# A minibinder for DNA endonuclease V

The target is DNA endonuclease V, or possibly one domain of it.

Target sequence: MKIIDDFLPPDQFGHIARTMTNAFFPWNMSKIVDDNDNNHQRNVQMVHMFYERLAPVDNSIELLYPVLQVIQPYALLKAKANLIIGSDKLVEHGMHIDVTDADDRPYLQTSILYMNTCNGYTLFEDGTKVHSVANRFVTFPNHTRHTGTTTTDAEYRMVINFNYV

The site spans several strands and their neighbouring loops and helices, mixing aromatic and aliphatic side chains with polar and charged ones.

Starting binder, 80 residues: SMKRSDIPADAKSEVFTVPRGITLELVEYKGVLYQVVNGYVVASRENFPFLDKKGKQLTLEEKLADLRERLKHPKDFLDD

Every structure and binding effect described here is computed rather than measured. Each round makes one substitution in the template, the best design so far, and is judged against it.

## Round 1: I22Q

Binder Ile22, on strand 2, rests against target Tyr107 and Val165. For predicted binding, I22Q is strongly detrimental. The variant has no reliable pose; a polar amide probably suits this hydrophobic patch poorly.

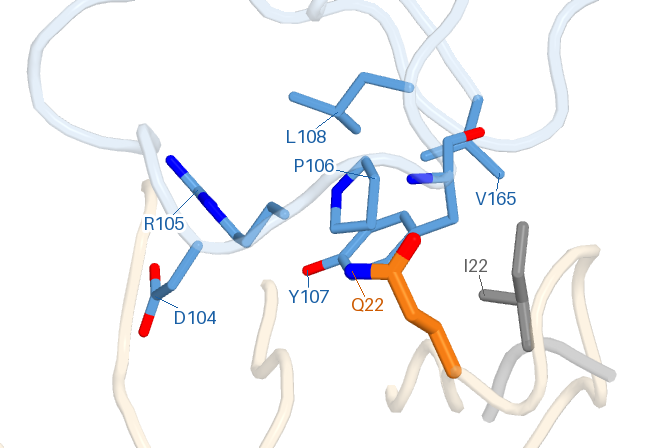
I22Q overlaid on the template pose near target Tyr107 and Val165, with the old side chain gray, the new one orange and target residues blue. Here and below, any dashes link polar atoms that lie close in one sampled model; only those that persist from model to model count as bonds in the text.

## Round 2: V37N

Binder Val37, on strand 3, meets the same two target residues and has a backbone hydrogen bond to Tyr107. The computed verdict on V37N is greatly reduced binding. No convincing complex emerges. Asparagine is similar in size, so polarity or lost branching is the likelier cause.

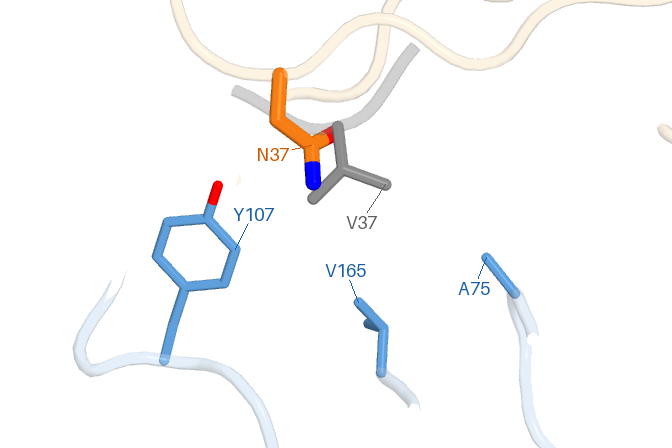
V37N overlaid on the template pose, with target Ala75, Tyr107 and Val165.

## Round 3: R70W

From helix 1, binder Arg70 hydrogen-bonds to the backbone of target Gln72 and Pro73 and lies against Tyr74. Predicted affinity for the R70W variant drops sharply. Its placement is uncertain, but a rigid indole presumably cannot reproduce arginine's bonds to both carbonyls.

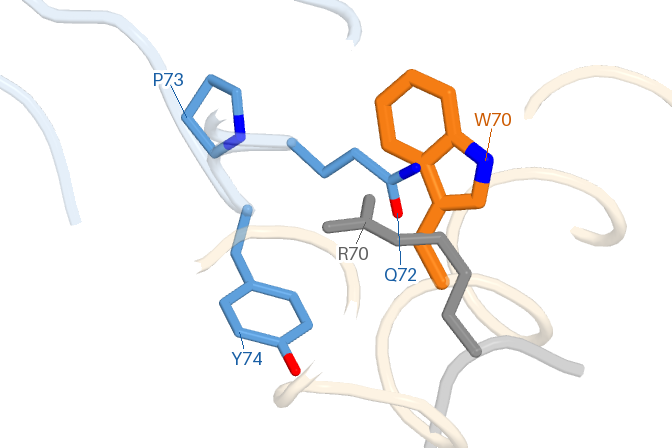
R70W overlaid on the template pose, with target Gln72, Pro73 and Tyr74.

## Round 4: A43G

Binder Ala43, on strand 4, contacts target Leu54. I read A43G as roughly neutral for predicted binding, and the template stays. Glycine only grazes Leu54, suggesting that the methyl group contributes little.

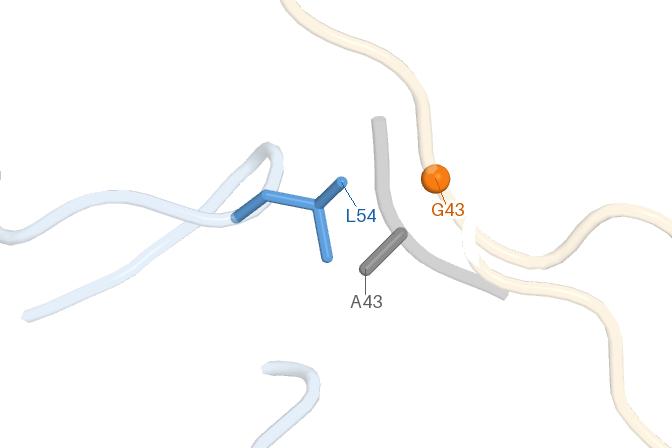
A43G beside target Leu54, with the template overlaid on the new pose.

## Round 5: P19L

Binder Pro19, on strand 1, sits against target Tyr74. When P19L is introduced, the modelled complex is much weaker. No dependable pose remains. Proline may both fit the aromatic ring and hold the following loop in shape.

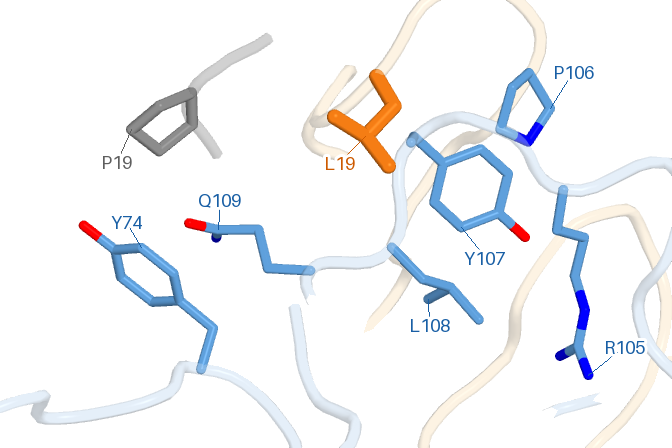
P19L overlaid on the template pose, with target Tyr74, Tyr107 and Gln109.

## Round 6: F77Y

Binder Phe77, in a loop, contacts target Ile71, Phe137 and Thr139, with a backbone hydrogen bond to Lys2. The F77Y variant is expected to bind far worse. It cannot be placed reliably, perhaps because the added hydroxyl is costly to bury in a largely nonpolar pocket.

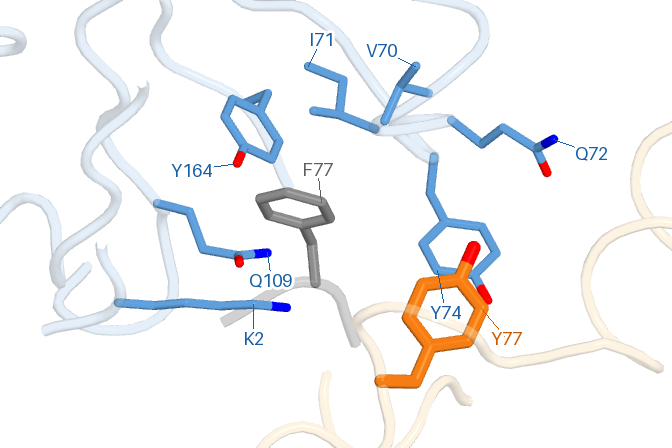
F77Y overlaid on the template pose, with target Lys2, Val70 and Ile71.

## Round 7: P49V

Binder Pro49 lies in a loop without persistent target contact. For predicted binding, P49V is beneficial, and the variant becomes the template. Val49 makes a backbone-to-backbone hydrogen bond with target Leu54 and meets Ala55 and Pro56. Replacing proline supplies a backbone NH, which plausibly enables this pairing.

Elsewhere, binder Phe77 adds contacts with target Phe7 and Val70, while binder Arg45 approaches the like-charged target Arg53.

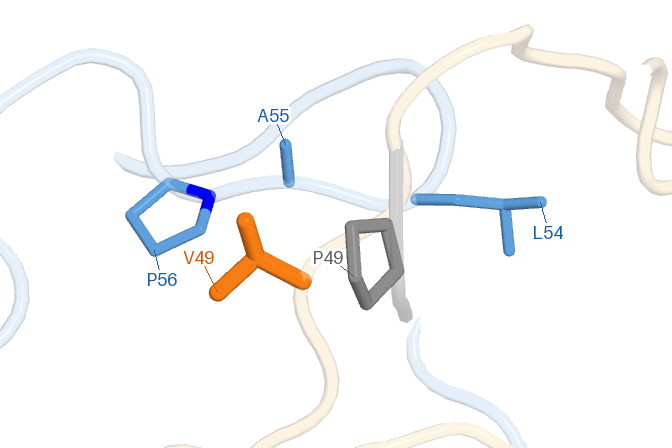
P49V beside target Leu54, Ala55 and Pro56, with the previous template overlaid on the new pose.

## Round 8: R20E

Binder Arg20, in a loop, only brushes target Tyr107 and Gln109. The computed verdict on R20E is severely reduced binding, with no trustworthy pose. Charge reversal may be unfavorable near the target's acidic Asp101, Asp103 and Asp104, though the contacts do not establish this.

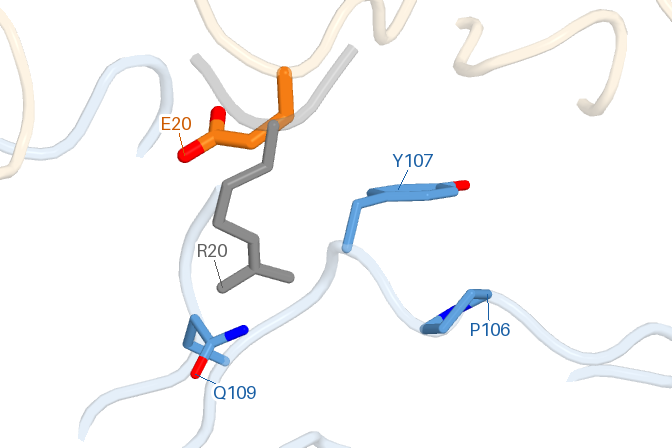
R20E with target Pro106, Tyr107 and Gln109.

## Round 9: K63F

Binder Lys63, on helix 1, has marginal contact with target Tyr74. Predicted affinity for the K63F variant goes down. Phenylalanine engages Tyr74 no more closely, although binder Tyr40 gains contact with target Asp104. The contacts leave this loss unexplained.

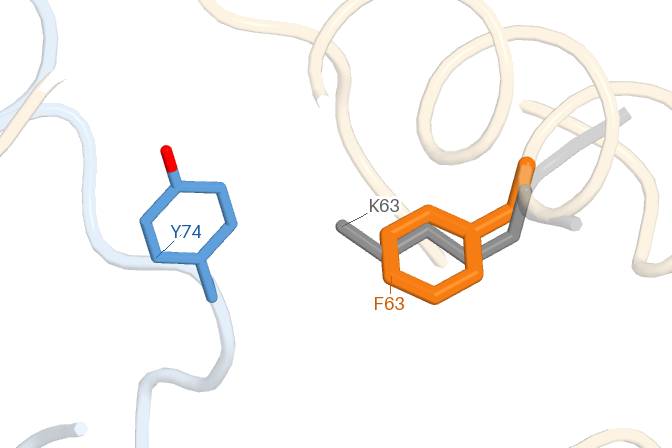
K63F with target Tyr74.

## Round 10: F77V

Binder Phe77 now nestles among target Ile4, Phe7, Val70, Ile71 and Phe137, keeping its bond to Lys2. As I see it, F77V is a loss for predicted binding. Valine retains only Ile71 from that set and adds Gln109 and Tyr164, probably being too short to fill the pocket. Binder Leu78 shifts from target Gln109 and Thr139 to Lys2 and Phe137, and binder Val37 loses its packing against target Tyr107.

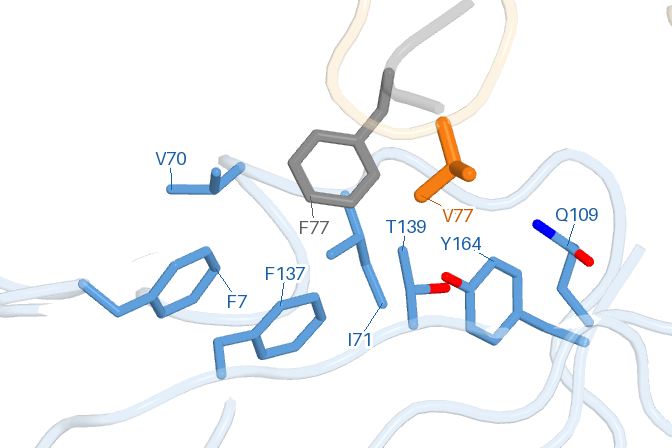
F77V with target Phe7, Ile71, Gln109, Phe137 and Tyr164.

## Round 11: I22L

Binder Ile22 bridges target Tyr107 and Val165. With I22L, the modelled complex is weaker. Leucine keeps Tyr107 but loses Val165, while binder Leu78 gains target Lys2 and binder Arg45 moves away from target Arg53. Together with I22Q, this suggests that the position needs isoleucine's shape as well as its hydrophobicity.

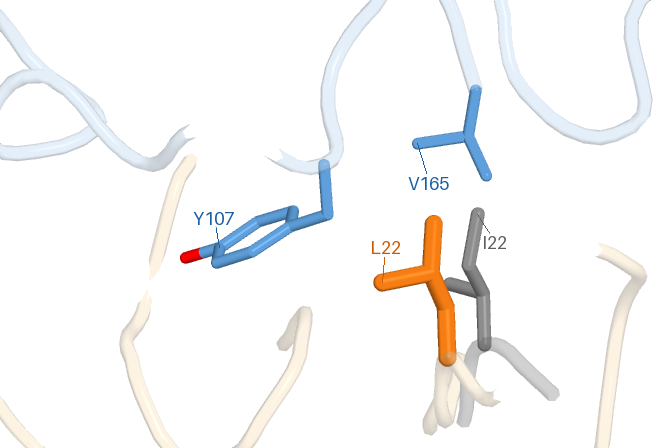
I22L with target Tyr107 and Val165.

## Round 12: R20M

Binder Arg20 still sits at the fringe of target Tyr107 and Gln109. The R20M variant is predicted to bind much worse. Methionine makes no lasting target contact, and binder Leu78 and Arg45 shift as in the previous round. Both replacements of Arg20 remove its positive charge, hinting at an electrostatic or structural role that its light contacts do not reveal.

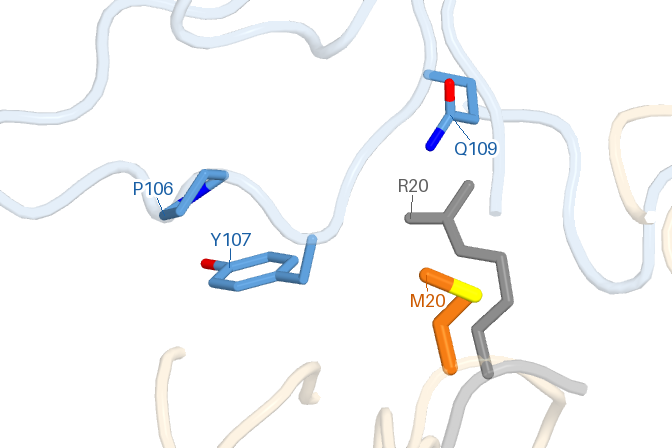
R20M with target Pro106, Tyr107 and Gln109.

## Round 13: G55V

Binder Gly55, on strand 6, has a backbone hydrogen bond to target Tyr65. For predicted binding, G55V is highly detrimental. The pose is unresolved; valine may obstruct this close approach or disfavor a backbone conformation open to glycine.

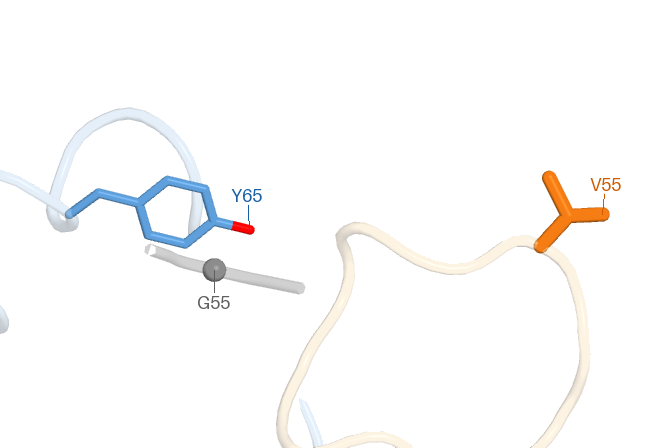
G55V overlaid on the template pose, with target Tyr65.

## Round 14: F77S

Binder Phe77 occupies the pocket around target Ile71 and Phe137. The computed verdict on F77S is greatly reduced binding. Serine touches Ile71 and hydrogen-bonds to its backbone. Binder Leu78 takes over the bond to target Lys2 and the Phe137 contact, leaving Gln109. These adjustments apparently cannot replace the buried ring, and valine's milder loss fits a need for nonpolar bulk.

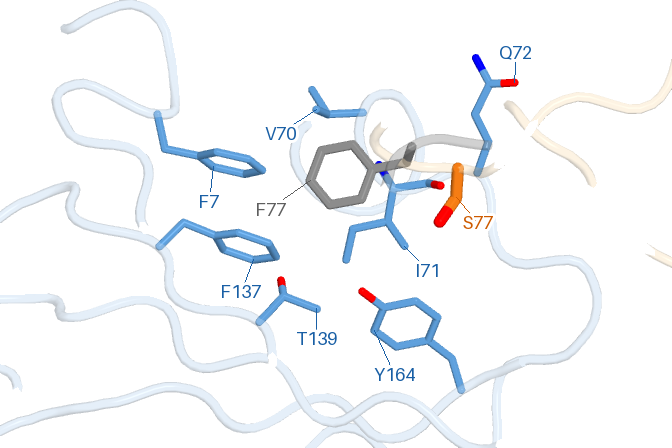
F77S with target Phe7, Val70, Ile71 and Phe137.

## Round 15: S1M

In this template, the binder's N-terminal Ser1 skims target Asp101 and Arg105. Predicted affinity for the S1M variant stays about the same, so it is not carried forward. Methionine lies against both residues, and binder Arg45 moves away from target Arg53. Packing at a potentially mobile terminus may be worth little.

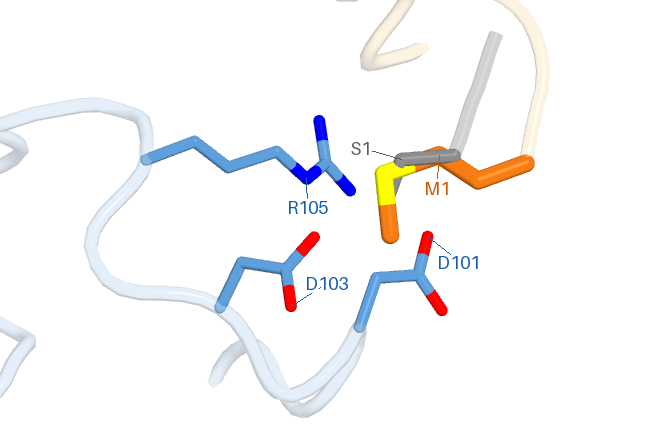
S1M with target Asp101, Asp103 and Arg105.

## Round 16: K53V

Binder Lys53, in a loop, contacts target Gln72. I read K53V as a gain for predicted binding, and it joins P49V in the template. Valine keeps Gln72 and adds Leu68 and Gln69 on the target helix, where a compact nonpolar group probably fits better than a flexible charged one. Binder Arg45 also leaves target Arg53, although that shift accompanies neutral and unfavorable substitutions too.

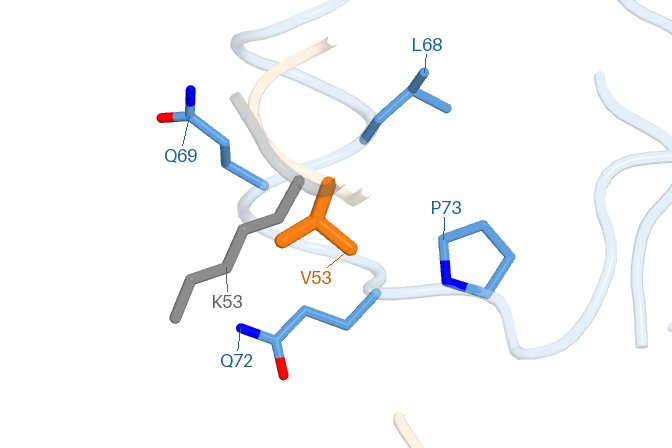
K53V with target Leu68, Gln69, Gln72 and Pro73.

## Round 17: F48P

Binder Phe48, in a loop, scarcely reaches target Leu54. When F48P is introduced, the modelled complex is tighter, and the substitution is kept. Binder Pro48 and Phe50 now press against Leu54, while binder Leu33 loses it and binder Leu51 gains target Tyr51. Proline may steady the loop in a shape that suits this surface.

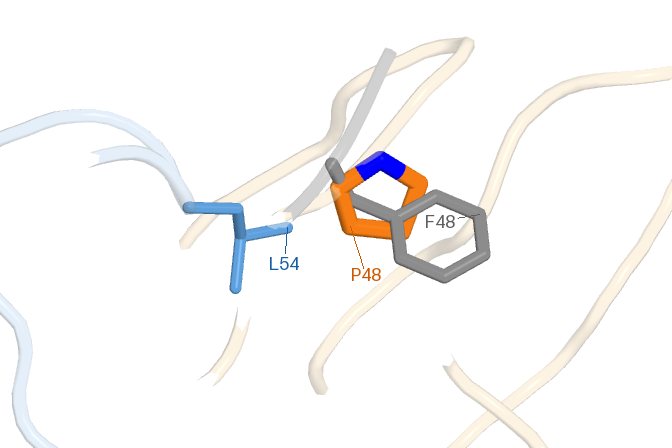
F48P with target Leu54.

## The combined design: F48P+P49V+K53V

The best design carries F48P+P49V+K53V. It is predicted to bind far better than the starting binder, with a confidently modelled interface.

Final sequence: SMKRSDIPADAKSEVFTVPRGITLELVEYKGVLYQVVNGYVVASRENPVFLDVKGKQLTLEEKLADLRERLKHPKDFLDD

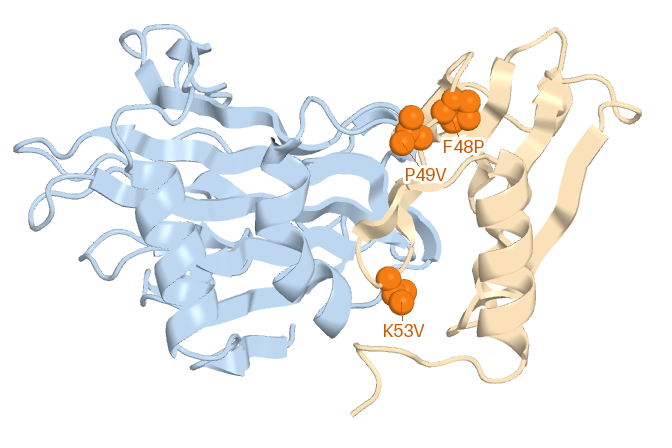
The final complex, with the target pale blue, the binder pale orange and the F48P+P49V+K53V side chains as orange spheres.

## What this target wants from a binder

The predictions favor closely fitted nonpolar anchors. Binder position 77 prefers phenylalanine for the pocket around target Ile71 and Phe137, over both smaller residues and tyrosine. The patch at target Tyr107 and Val165 favors the binder's β-branched Ile22 and Val37. Around target Tyr74, the preferred binder residues are Pro19 for packing and Arg70 for hydrogen bonds to the adjacent backbone.

Along the target's Leu54 loop, the models favor proline at binder position 48 and valine, with its available backbone NH, at 49. Valine is also preferred at 53, although only its contact with target Gln72 persists in the final model.

The predictions argue against polar amides at binder positions 22 and 37, leucine at 19 or 22, valine in place of Gly55, and phenylalanine at 63. They also favor keeping Arg20 despite its modest contacts. Binder positions 1 and 43 look more tolerant, on the evidence of one substitution each.